The target is RelE, the toxin of a toxin–antitoxin addiction module from Pseudomonadota. The site addressed here spans helices, strands and loops, mixing aromatic and aliphatic side chains with polar and charged ones.

Target sequence: MPEKKPLEWSPRAQRNIESIRDYIAVDNPVAAQSVLGEIRRVAESLRNFPMMGHAGERVGTRELVLSKYPYTLIYRLTPKKIGIVAVTHQSRKYLS

Starting binder, an antibody Fv: VH: EVQLVESGGGLVKPGGSLKLSCAASGFTFSKFVMSWVRQSPEKRLEWVATINRDGSKKYYPDSVKGRFTISRDNAKNTLYLQMSSLRSDDTAIYYCTRNNYVKNAMVYWGQGTILTVSS VL: DIVVTQSPKFMSTSAGDRVSITCKARQDISYSLNWYQQKPGQSPKLLIYRASNRNTGVPDRFTGSGSGTDFTLTISSVQSEDVADYFCQQNYRLPDTFGAGTKLELK

Backbone model:
């Protein structure tokens, strides 16, 4: 059975996560933690199911839409790793 | 307790102008995206405007773009909708709504204020 | 604009019945569909967000399902307080749009 690929978070994806945490935590720190936990859990599932997402808009990327919260994981699948490139909110009108 | 109370509705002739207000209480107003949604006499719901936390971004459907302006005064905990060039099909109940970012939905709605545009 | 089509327009049922209301989007909107309830003389109230998640305080007889283009709101055992208009709403892409509504009445 092939070994699971490592999961890596790009600097952009890390900034996305921090922005999401900070935006929610203004009002509800507990909800912020729950959202971040779900994002990480779903990203980790890609190690077991790397083709779970659909083909992304940008060539070479894949997108996994979270069912519980309005976020999309954008990732690249290479022979060596699964790279999370970005985490985006479904409605960009609420960010910033 | 979250409360949203709209006011300023009334009877206006076509081509007229009117400004709606929504007084917010029970939460930190400046931390929430706010919207206006209207309901026609036929009970059709239509999104009208959304404004981000600091008021720097505003969004409208084509039906009202150029005629309506959403604004907010975070020091007064008040949301506004300035309407101009009013038409008979703007006749509706206008609701103030507070958006929930995590749910991506309009969780809190005010009681509404009635605008009637008629000759 | 993403049109969502709601059916039926009107439903008359008996207390205790199971009823379903459908909402169809013209294009794939993923999970980005909400359901609202509006009782007579009241403002709309959020029932279901992201296709299947009940809002706080919503009874478990209300169930949302579907993704993509086809969505259903099911009431497993209709009660008298469920007499209302029901609306779906997509928020996948601006402008946000609502279905035309379903009026639920008891016989």
């Amino acid at each position: 059975m092939p070994e699971k690929k490592p999961l890596e978070w790009s600097p952009r994806a890390q900034r996305n996560i921090e922005s999401i945490r900070d935006y929610i935590a203004v009002d509800n720190p507990v909800a912020a933690q729950s959202v971040l936990g779900e994002i990480r859990r779903v990203a980790e599932s890609l190690r077991n199911f790397p083709m779970m997402g659909h083909a992304g808009e940008r060539v070479g990327t894949r997108e996994l839409v979270l069912s519980k919260y309005p976020y999309t994981l954008i990732y690249r699948l290479t022979p060596k790793k699964i790279g999370i490139v970005a985490v985006t909110h479904q409605s960009r009108k609420y960010l910033s | 307790e979250v409360q949203l109370v709209e006011s300023g509705g009334g009877l206006v002739k076509p081509g007229g102008s009117l400004k709606l207000s929504c007084a917010a209480s029970g939460f930190t107003f400046s931390k929430f995206v706010m919207s206006w949604v209207r309901q026609s006499p036929e009970k059709r719901l239509e999104w009208v405007a959304t404004i981000n936390r600091d008021g720097s971004k505003k969004y409208y459907p084509d039906s009202v773009k150029g005629r309506f302006t959403i604004s907010r005064d975070n020091a007064k905990n008040t949301l506004y909708l300035q309407m101009s060039s009013l038409r008979s099909d703007d006749t509706a109940i206008y609701y103030c709504t507070r958006n929930n970012y995590v749910k991506n939905a309009m969780v809190y709605w005010g009681q509404g204020t009635i605008l009637t545009v008629s000759s | 604009d993403i049109v969502v089509t709601q059916s039926p327009k009107f439903m008359s049922t008996s207390a205790g019945d199971r009823v379903s209301i459908t909402c169809k989007a013209r294009q794939d909107i993923s999970y980005s569909l909400n359901w609202y309830q509006q009782k007579p003389g009241q403002s709309p109230k959020l029932l279901i967000y992201r296709a299947s998640n009940r809002n706080t305080g919503v009874p478990d007889r209300f169930t949302g399902s579907g993704s993509g283009t086809d969505f259903t709101l099911t009431i497993s055992s209709v009660q008298s307080e469920d007499v209302a208009d029901y609306f779906c709403q997509q928020n996948y892409r601006l402008p946000d749009t609502f279905g035309a509504g379903t009026k639920l009445e008891l016989k």

The prefixes H: and L: mark the binder's heavy and light chains, and unprefixed residues belong to the target. Numbering runs sequentially along each chain. All structures and outcomes are computed, and none has been confirmed by experiment. Each candidate is made from the current lead, initially the starting binder, and compared with it.

Is the H:Y59T candidate predicted to outperform the current lead at binding?

Prediction: No, it underperforms and is dropped. H:Y59, in CDR-H2, only grazes K93, and with threonine the complex has no reliable modelled arrangement. So light a contact does not readily explain the loss.

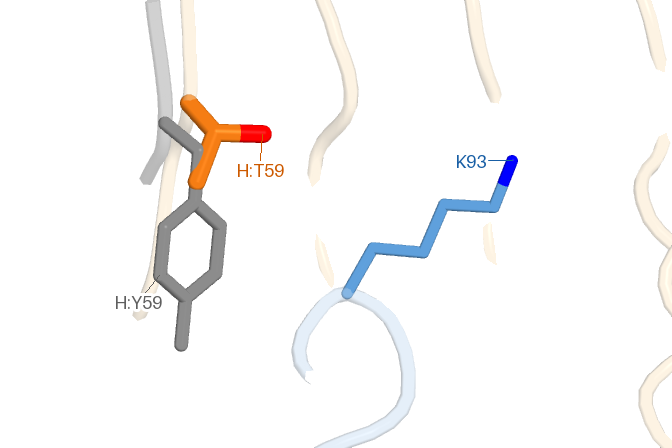
H:Y59T beside K93, with the old side chain in gray, the new one in orange and the target's residues in blue. In every panel, a dashed line is a polar contact in that particular model; a bond that most other predictions lack is treated as absent in the text.

Is L:Y31N expected to hurt or help binding to the target?

Prediction: It hurts greatly, and the lead stands. In CDR-L1, the tyrosine rests against V65 and S67. The asparagine candidate cannot be placed with confidence, perhaps because this lead depends on the ring's packing.

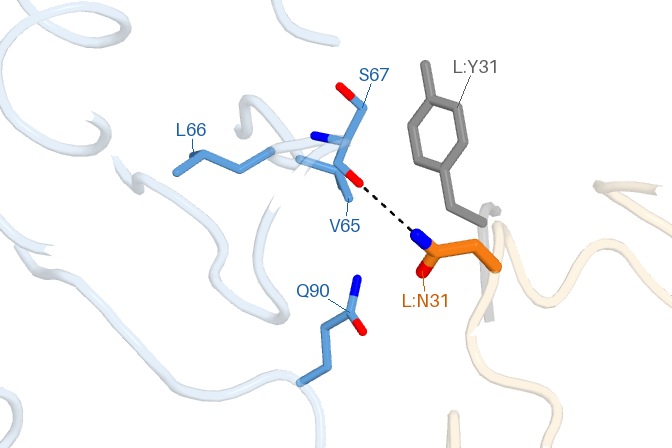
L:Y31N with V65, L66, S67 and Q90.

How does H:V102Y rate for predicted binding: helps, hurts, or neutral?

Prediction: It helps, and becomes the current lead. The CDR-H3 valine contacts I24, V35 and Y69. Tyrosine keeps all three and reaches A31, suggesting that it fills this hydrophobic patch more fully. Elsewhere, H:R98 gains a salt bridge with D27, while H:R53 loses its hydrogen bond to the Y23 backbone.

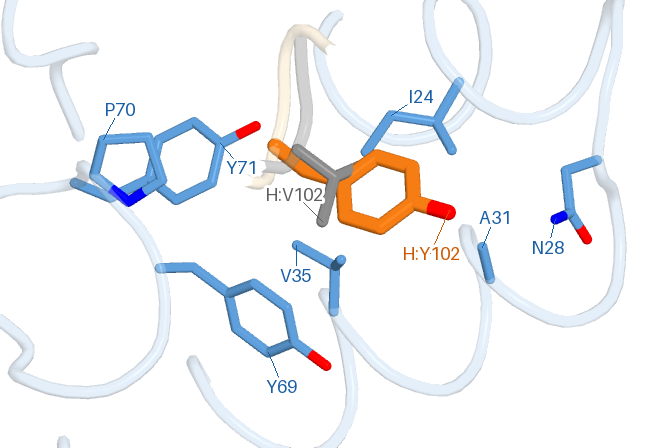
H:V102Y among I24, N28, A31, V35 and Y69.

Is L:R50V expected to make the binder stickier toward the target?

Prediction: Yes, likely stickier, and the swap is kept. The CDR-L2 arginine hydrogen-bonds to Q90 and the backbones of L66, S67 and Y69, and lies against Y69 and P70. Valine simply packs against K68 and Y69. L:S32 and L:N91 also lose bonds to Q90, but H:Y101 gains contact with I20 and Y94, and H:T50 with K93. A compact nonpolar residue may let the heavy chain settle better, outweighing the lost bonds.

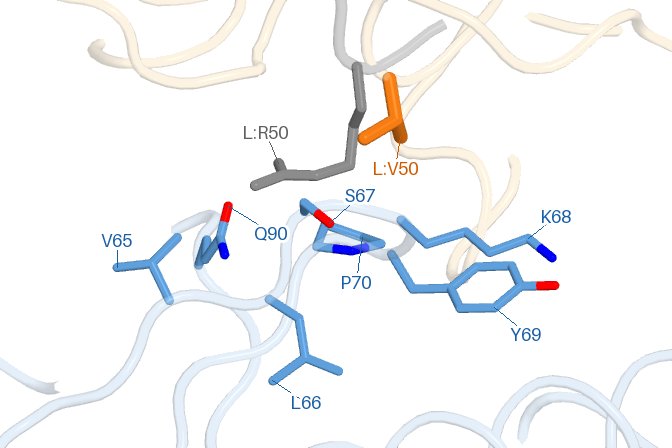
L:R50V beside the L66 to P70 loop and Q90.

Is the H:T28L/L:Y31N candidate worth pursuing for predicted binding?

Prediction: Yes, it binds better, and both swaps carry forward. In CDR-H1, leucine brushes V26, where threonine has no steady contact. L:N31 trades the tyrosine's packing against S67 for hydrogen bonds to Q90 and the L66 backbone. H:Y102 gains a bond to N28, L:V50 reaches P70, and L:N53 shifts its bond from the backbone of K68 to that of S67. Since L:Y31N alone fares badly in the starting binder, its effect appears to depend on context, but neither swap can be credited separately.

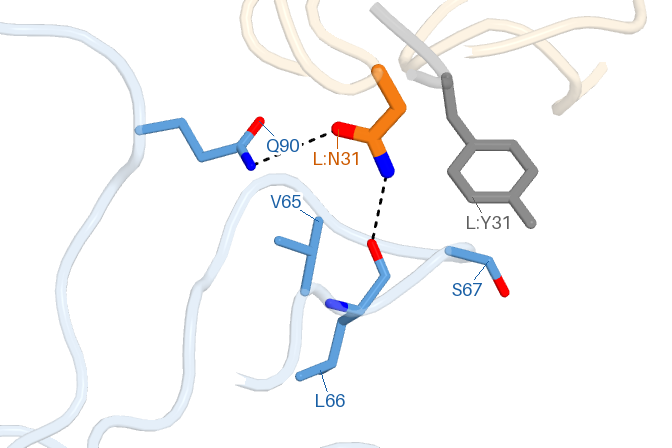
The L:Y31N swap near V65, L66, S67 and Q90.

Does H:N104S improve modelled binding to the target?

Prediction: No, it is roughly neutral and is not adopted. The CDR-H3 asparagine touches P70 and H89. The smaller serine keeps only P70, while the L:N91 backbone gains a hydrogen bond to S91, which may offset the loss.

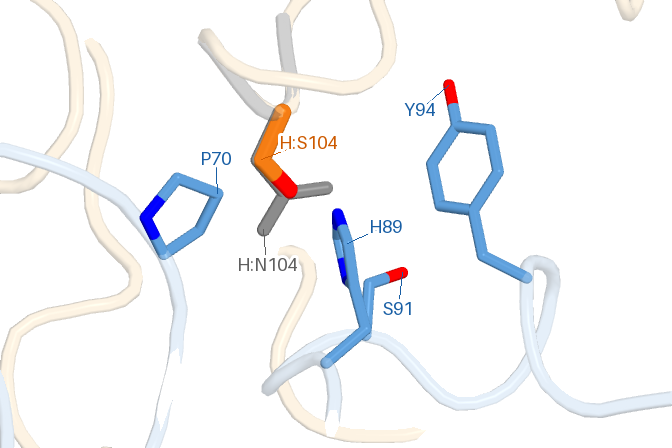
H:N104S with P70, H89, S91 and Y94.

Is the H:L28K/H:N104T candidate predicted to outperform the current lead at binding?

Prediction: No, it underperforms by a wide margin and is dropped. Lysine gives up leucine's faint contact with V26. Threonine retains P70 and H89, and H:N99 gains a hydrogen bond to Y94. These small changes do not explain so large a decline or show which swap causes it.

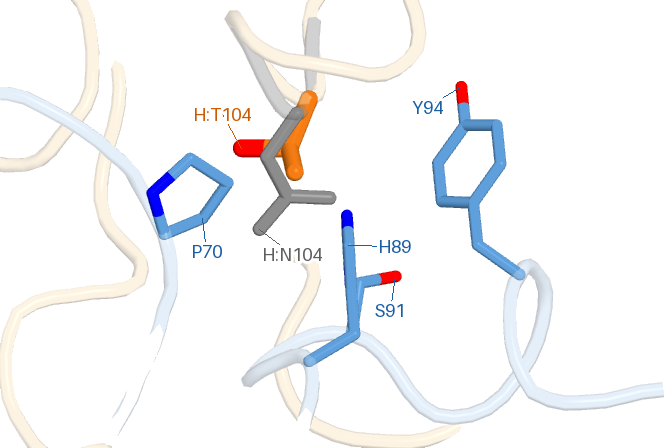
H:N104T with P70, H89, S91 and Y94.

Is L:S30R expected to hurt or help binding?

Prediction: Neither, so the lead stands. The CDR-L1 serine hydrogen-bonds to Q90, whereas the longer arginine leans on V65. Exchanging a polar contact for packing appears to be an even trade here.

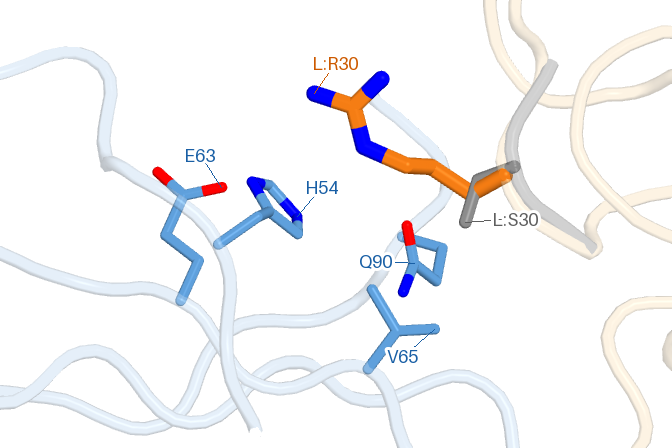
L:S30R near H54, E63, V65 and Q90.

How does H:Y101F rate for predicted binding: helps, hurts, or neutral?

Prediction: It hurts, and tyrosine stays. Either ring at this CDR-H3 position nestles among I20, Y23, I24, Y71, H89 and Y94, with the residue's backbone hydrogen-bonded to H89. Removing the hydroxyl costs no direct contact, but neighbouring H:Y102 loses its bond to N28. The hydroxyl may therefore help position the loop.

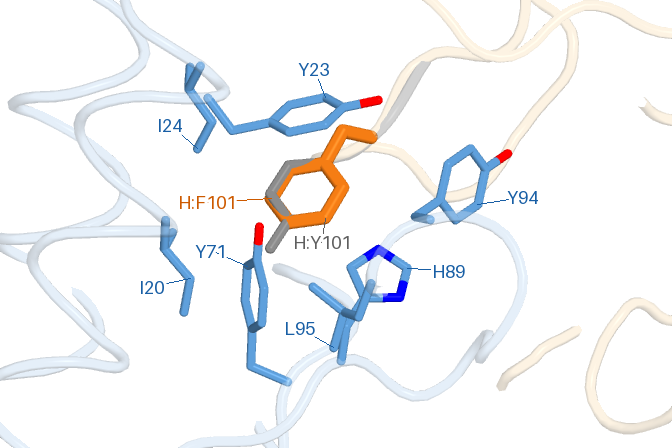
H:Y101F among I20, Y23, I24, Y71, H89 and Y94.

Is L:V50R expected to make the binder stickier?

Prediction: No, likely far less sticky, so valine stays. The restored arginine contacts Y69 and P70, as valine does, without recovering its earlier hydrogen bonds. The bonds from H:Y102 to N28 and from L:N53 to the S67 backbone disappear, and L:N31 switches from the backbone of L66 to that of S67. Although H:F32 gains contact with V26, the long, charged side chain seems to unsettle the surrounding fit.

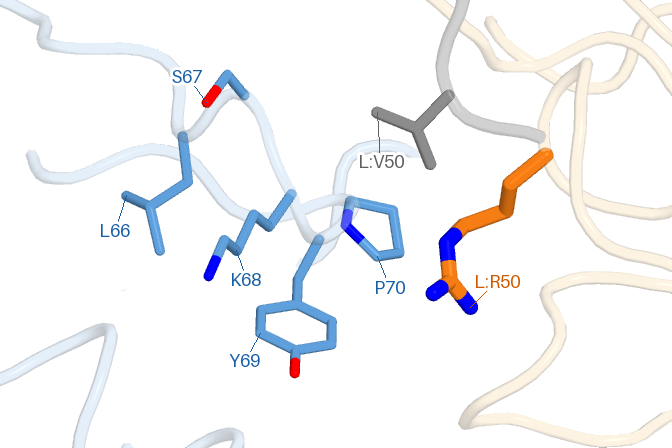
L:V50R beside L66, S67, K68, Y69 and P70.

Is the L:V50P candidate worth pursuing for predicted binding?

Prediction: No, it binds much worse and is set aside. Proline leaves Y69 and P70 and only skims S67 and K68. L:N53 loses its hold on S67 and K68, and H:Y102 its bond to N28. New heavy-chain contacts with V26, D27 and S96 do not compensate. Proline's constrained backbone may distort CDR-L2, so being small and nonpolar is apparently not enough.

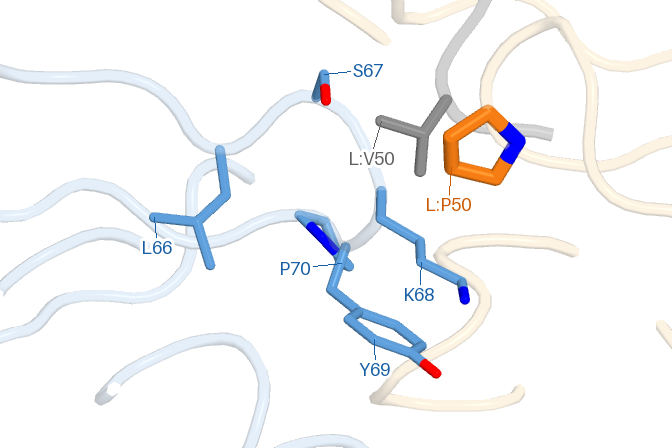
L:V50P beside the loop from L66 to P70.

Does H:V33M improve modelled binding?

Prediction: Yes, and it becomes the current lead. The CDR-H1 valine touches only Y94, while methionine reaches both K93 and Y94. Its longer, flexible side chain plausibly suits the surface formed by the lysine's hydrocarbon stem and the aromatic ring. L:R93 also gains contact with R92.

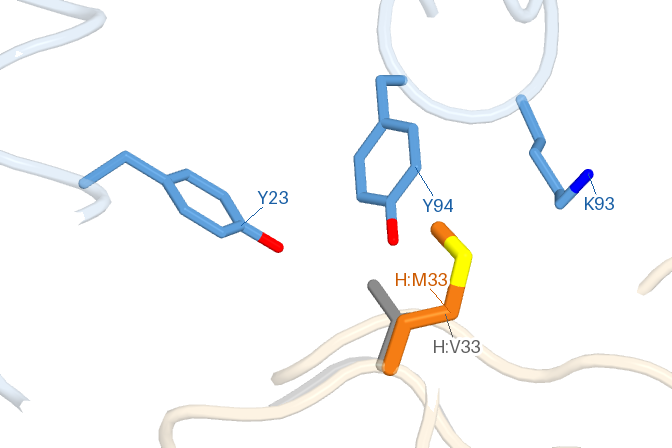
H:V33M with Y23, K93 and Y94.

Is the H:F32E/H:Y101W candidate predicted to outperform the current lead at binding?

Prediction: No, it underperforms severely and is dropped. In the lead, H:F32 of CDR-H1 lies against D27, and H:Y101 occupies its largely aromatic pocket. The candidate yields no dependable structure of the complex, so its contacts are unknown. Glutamate might repel D27, and tryptophan might overfill the pocket, but neither swap is tested alone.

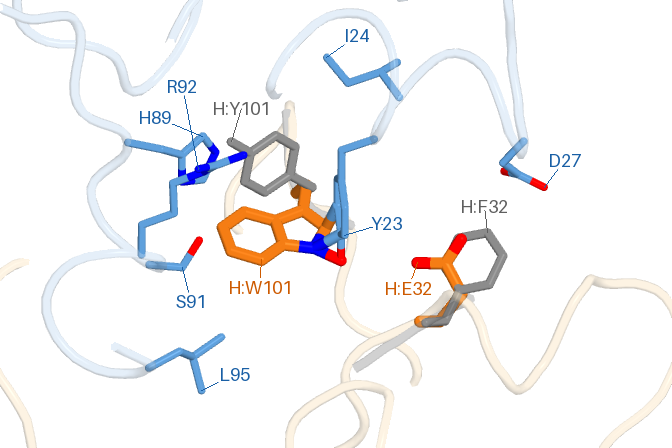
H:F32E/H:Y101W near Y23, I24, D27 and H89.

Is L:R93W expected to hurt or help binding?

Prediction: Neither, and arginine stays. This CDR-L3 arginine sits against R92, bringing two positive charges together. Tryptophan keeps the contact without the charge, and L:L94 also reaches R92. The lack of benefit suggests that the repulsion costs little, or that tryptophan brings a cost of its own.

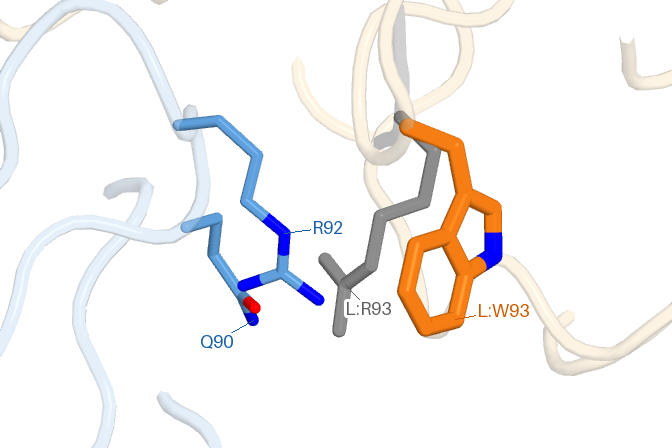
L:R93W beside Q90 and R92.

How does H:Y102W/L:N31L rate for predicted binding: helps, hurts, or neutral?

Prediction: It hurts greatly, and neither swap is kept. Tryptophan retains I24, A31, V35 and Y69 but lacks tyrosine's hydrogen bond to N28. Leucine replaces asparagine's bond to the L66 backbone with packing against V65 and S67. The L:N91 backbone gains a bond to S91. The two lost polar contacts may matter more than the added packing, though their effects cannot be separated.

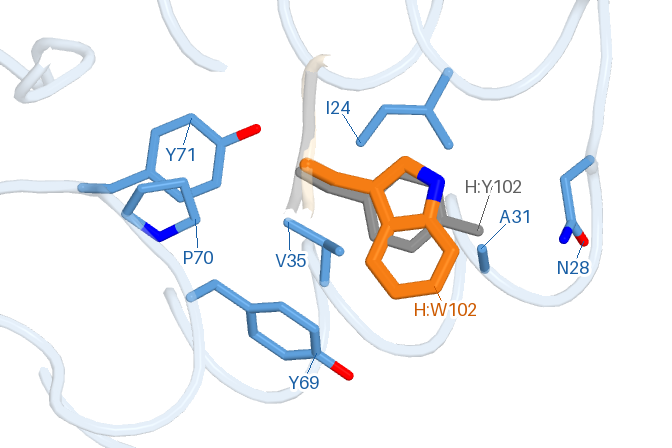
H:Y102W among I24, N28, A31, V35 and Y69.

Is H:L28I/H:N104T expected to make the binder stickier?

Prediction: No, likely far less sticky, so the lead stands. Isoleucine loses the light touch on V26, and threonine keeps P70 but loses H89. H:Y102 loses its bond to N28, while the L:N91 backbone gains one to S91. Both candidates carrying H:N104T fare badly, hinting that a branched side chain fits poorly there. Both also replace H:L28, however, so the cause remains open.

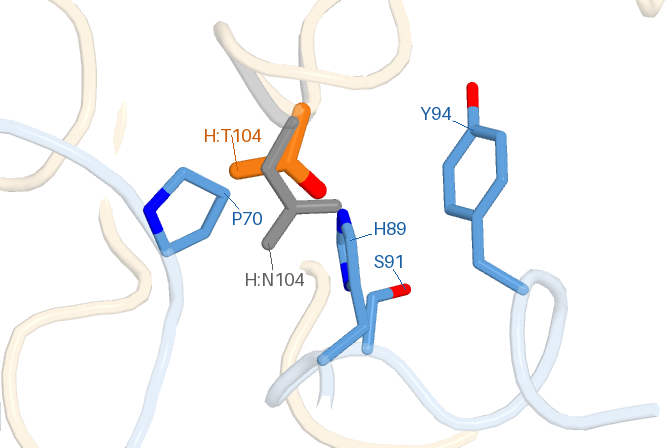
H:N104T near P70, H89, S91 and Y94.

The best design overall carries H:T28L/H:V33M/H:V102Y/L:Y31N/L:R50V. It is predicted to bind far better than the starting binder, and its interface is modelled with confidence.

Final sequence: VH: EVQLVESGGGLVKPGGSLKLSCAASGFLFSKFMMSWVRQSPEKRLEWVATINRDGSKKYYPDSVKGRFTISRDNAKNTLYLQMSSLRSDDTAIYYCTRNNYYKNAMVYWGQGTILTVSS VL: DIVVTQSPKFMSTSAGDRVSITCKARQDISNSLNWYQQKPGQSPKLLIYVASNRNTGVPDRFTGSGSGTDFTLTISSVQSEDVADYFCQQNYRLPDTFGAGTKLELK

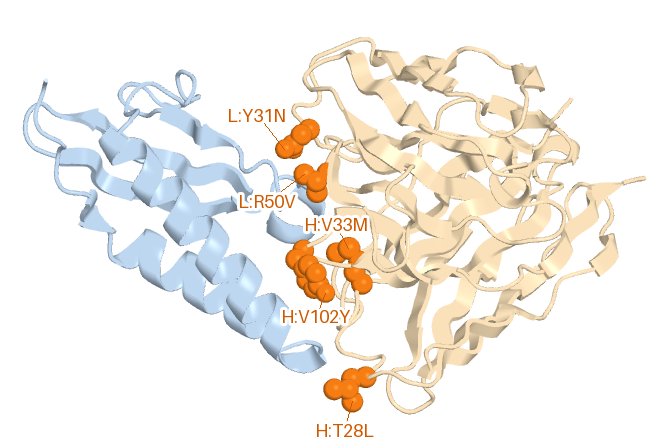
The whole final complex, with the target in pale blue, the binder in pale orange and side chains that differ from the start as orange spheres.

The predictions favor an interface built around two CDR-H3 tyrosines. H:Y101 fills the pocket lined by I20, Y23, I24, Y71, H89 and Y94, where even phenylalanine does worse. H:Y102 covers I24, A31, V35 and Y69 while hydrogen-bonding to N28. Around them, a long, flexible nonpolar residue suits H:33 against K93 and Y94, and tyrosine is preferred to threonine at H:59. H:R53 bonds to Y23 and L:D96 forms a salt bridge with K93, though neither is varied.

Along the L66 to P70 loop, the predictions favor a compact valine at L:50. Asparagine at L:31 bonds to that loop's backbone, but is supported only alongside the other retained swaps. There is some latitude at the remaining tested sites L:30, L:93 and H:104, which accept arginine, tryptophan and serine respectively without gain. The predictions argue against arginine or proline at L:50, and against the tested pairs that put tryptophan in place of a central tyrosine or combine H:N104T with the loss of H:L28.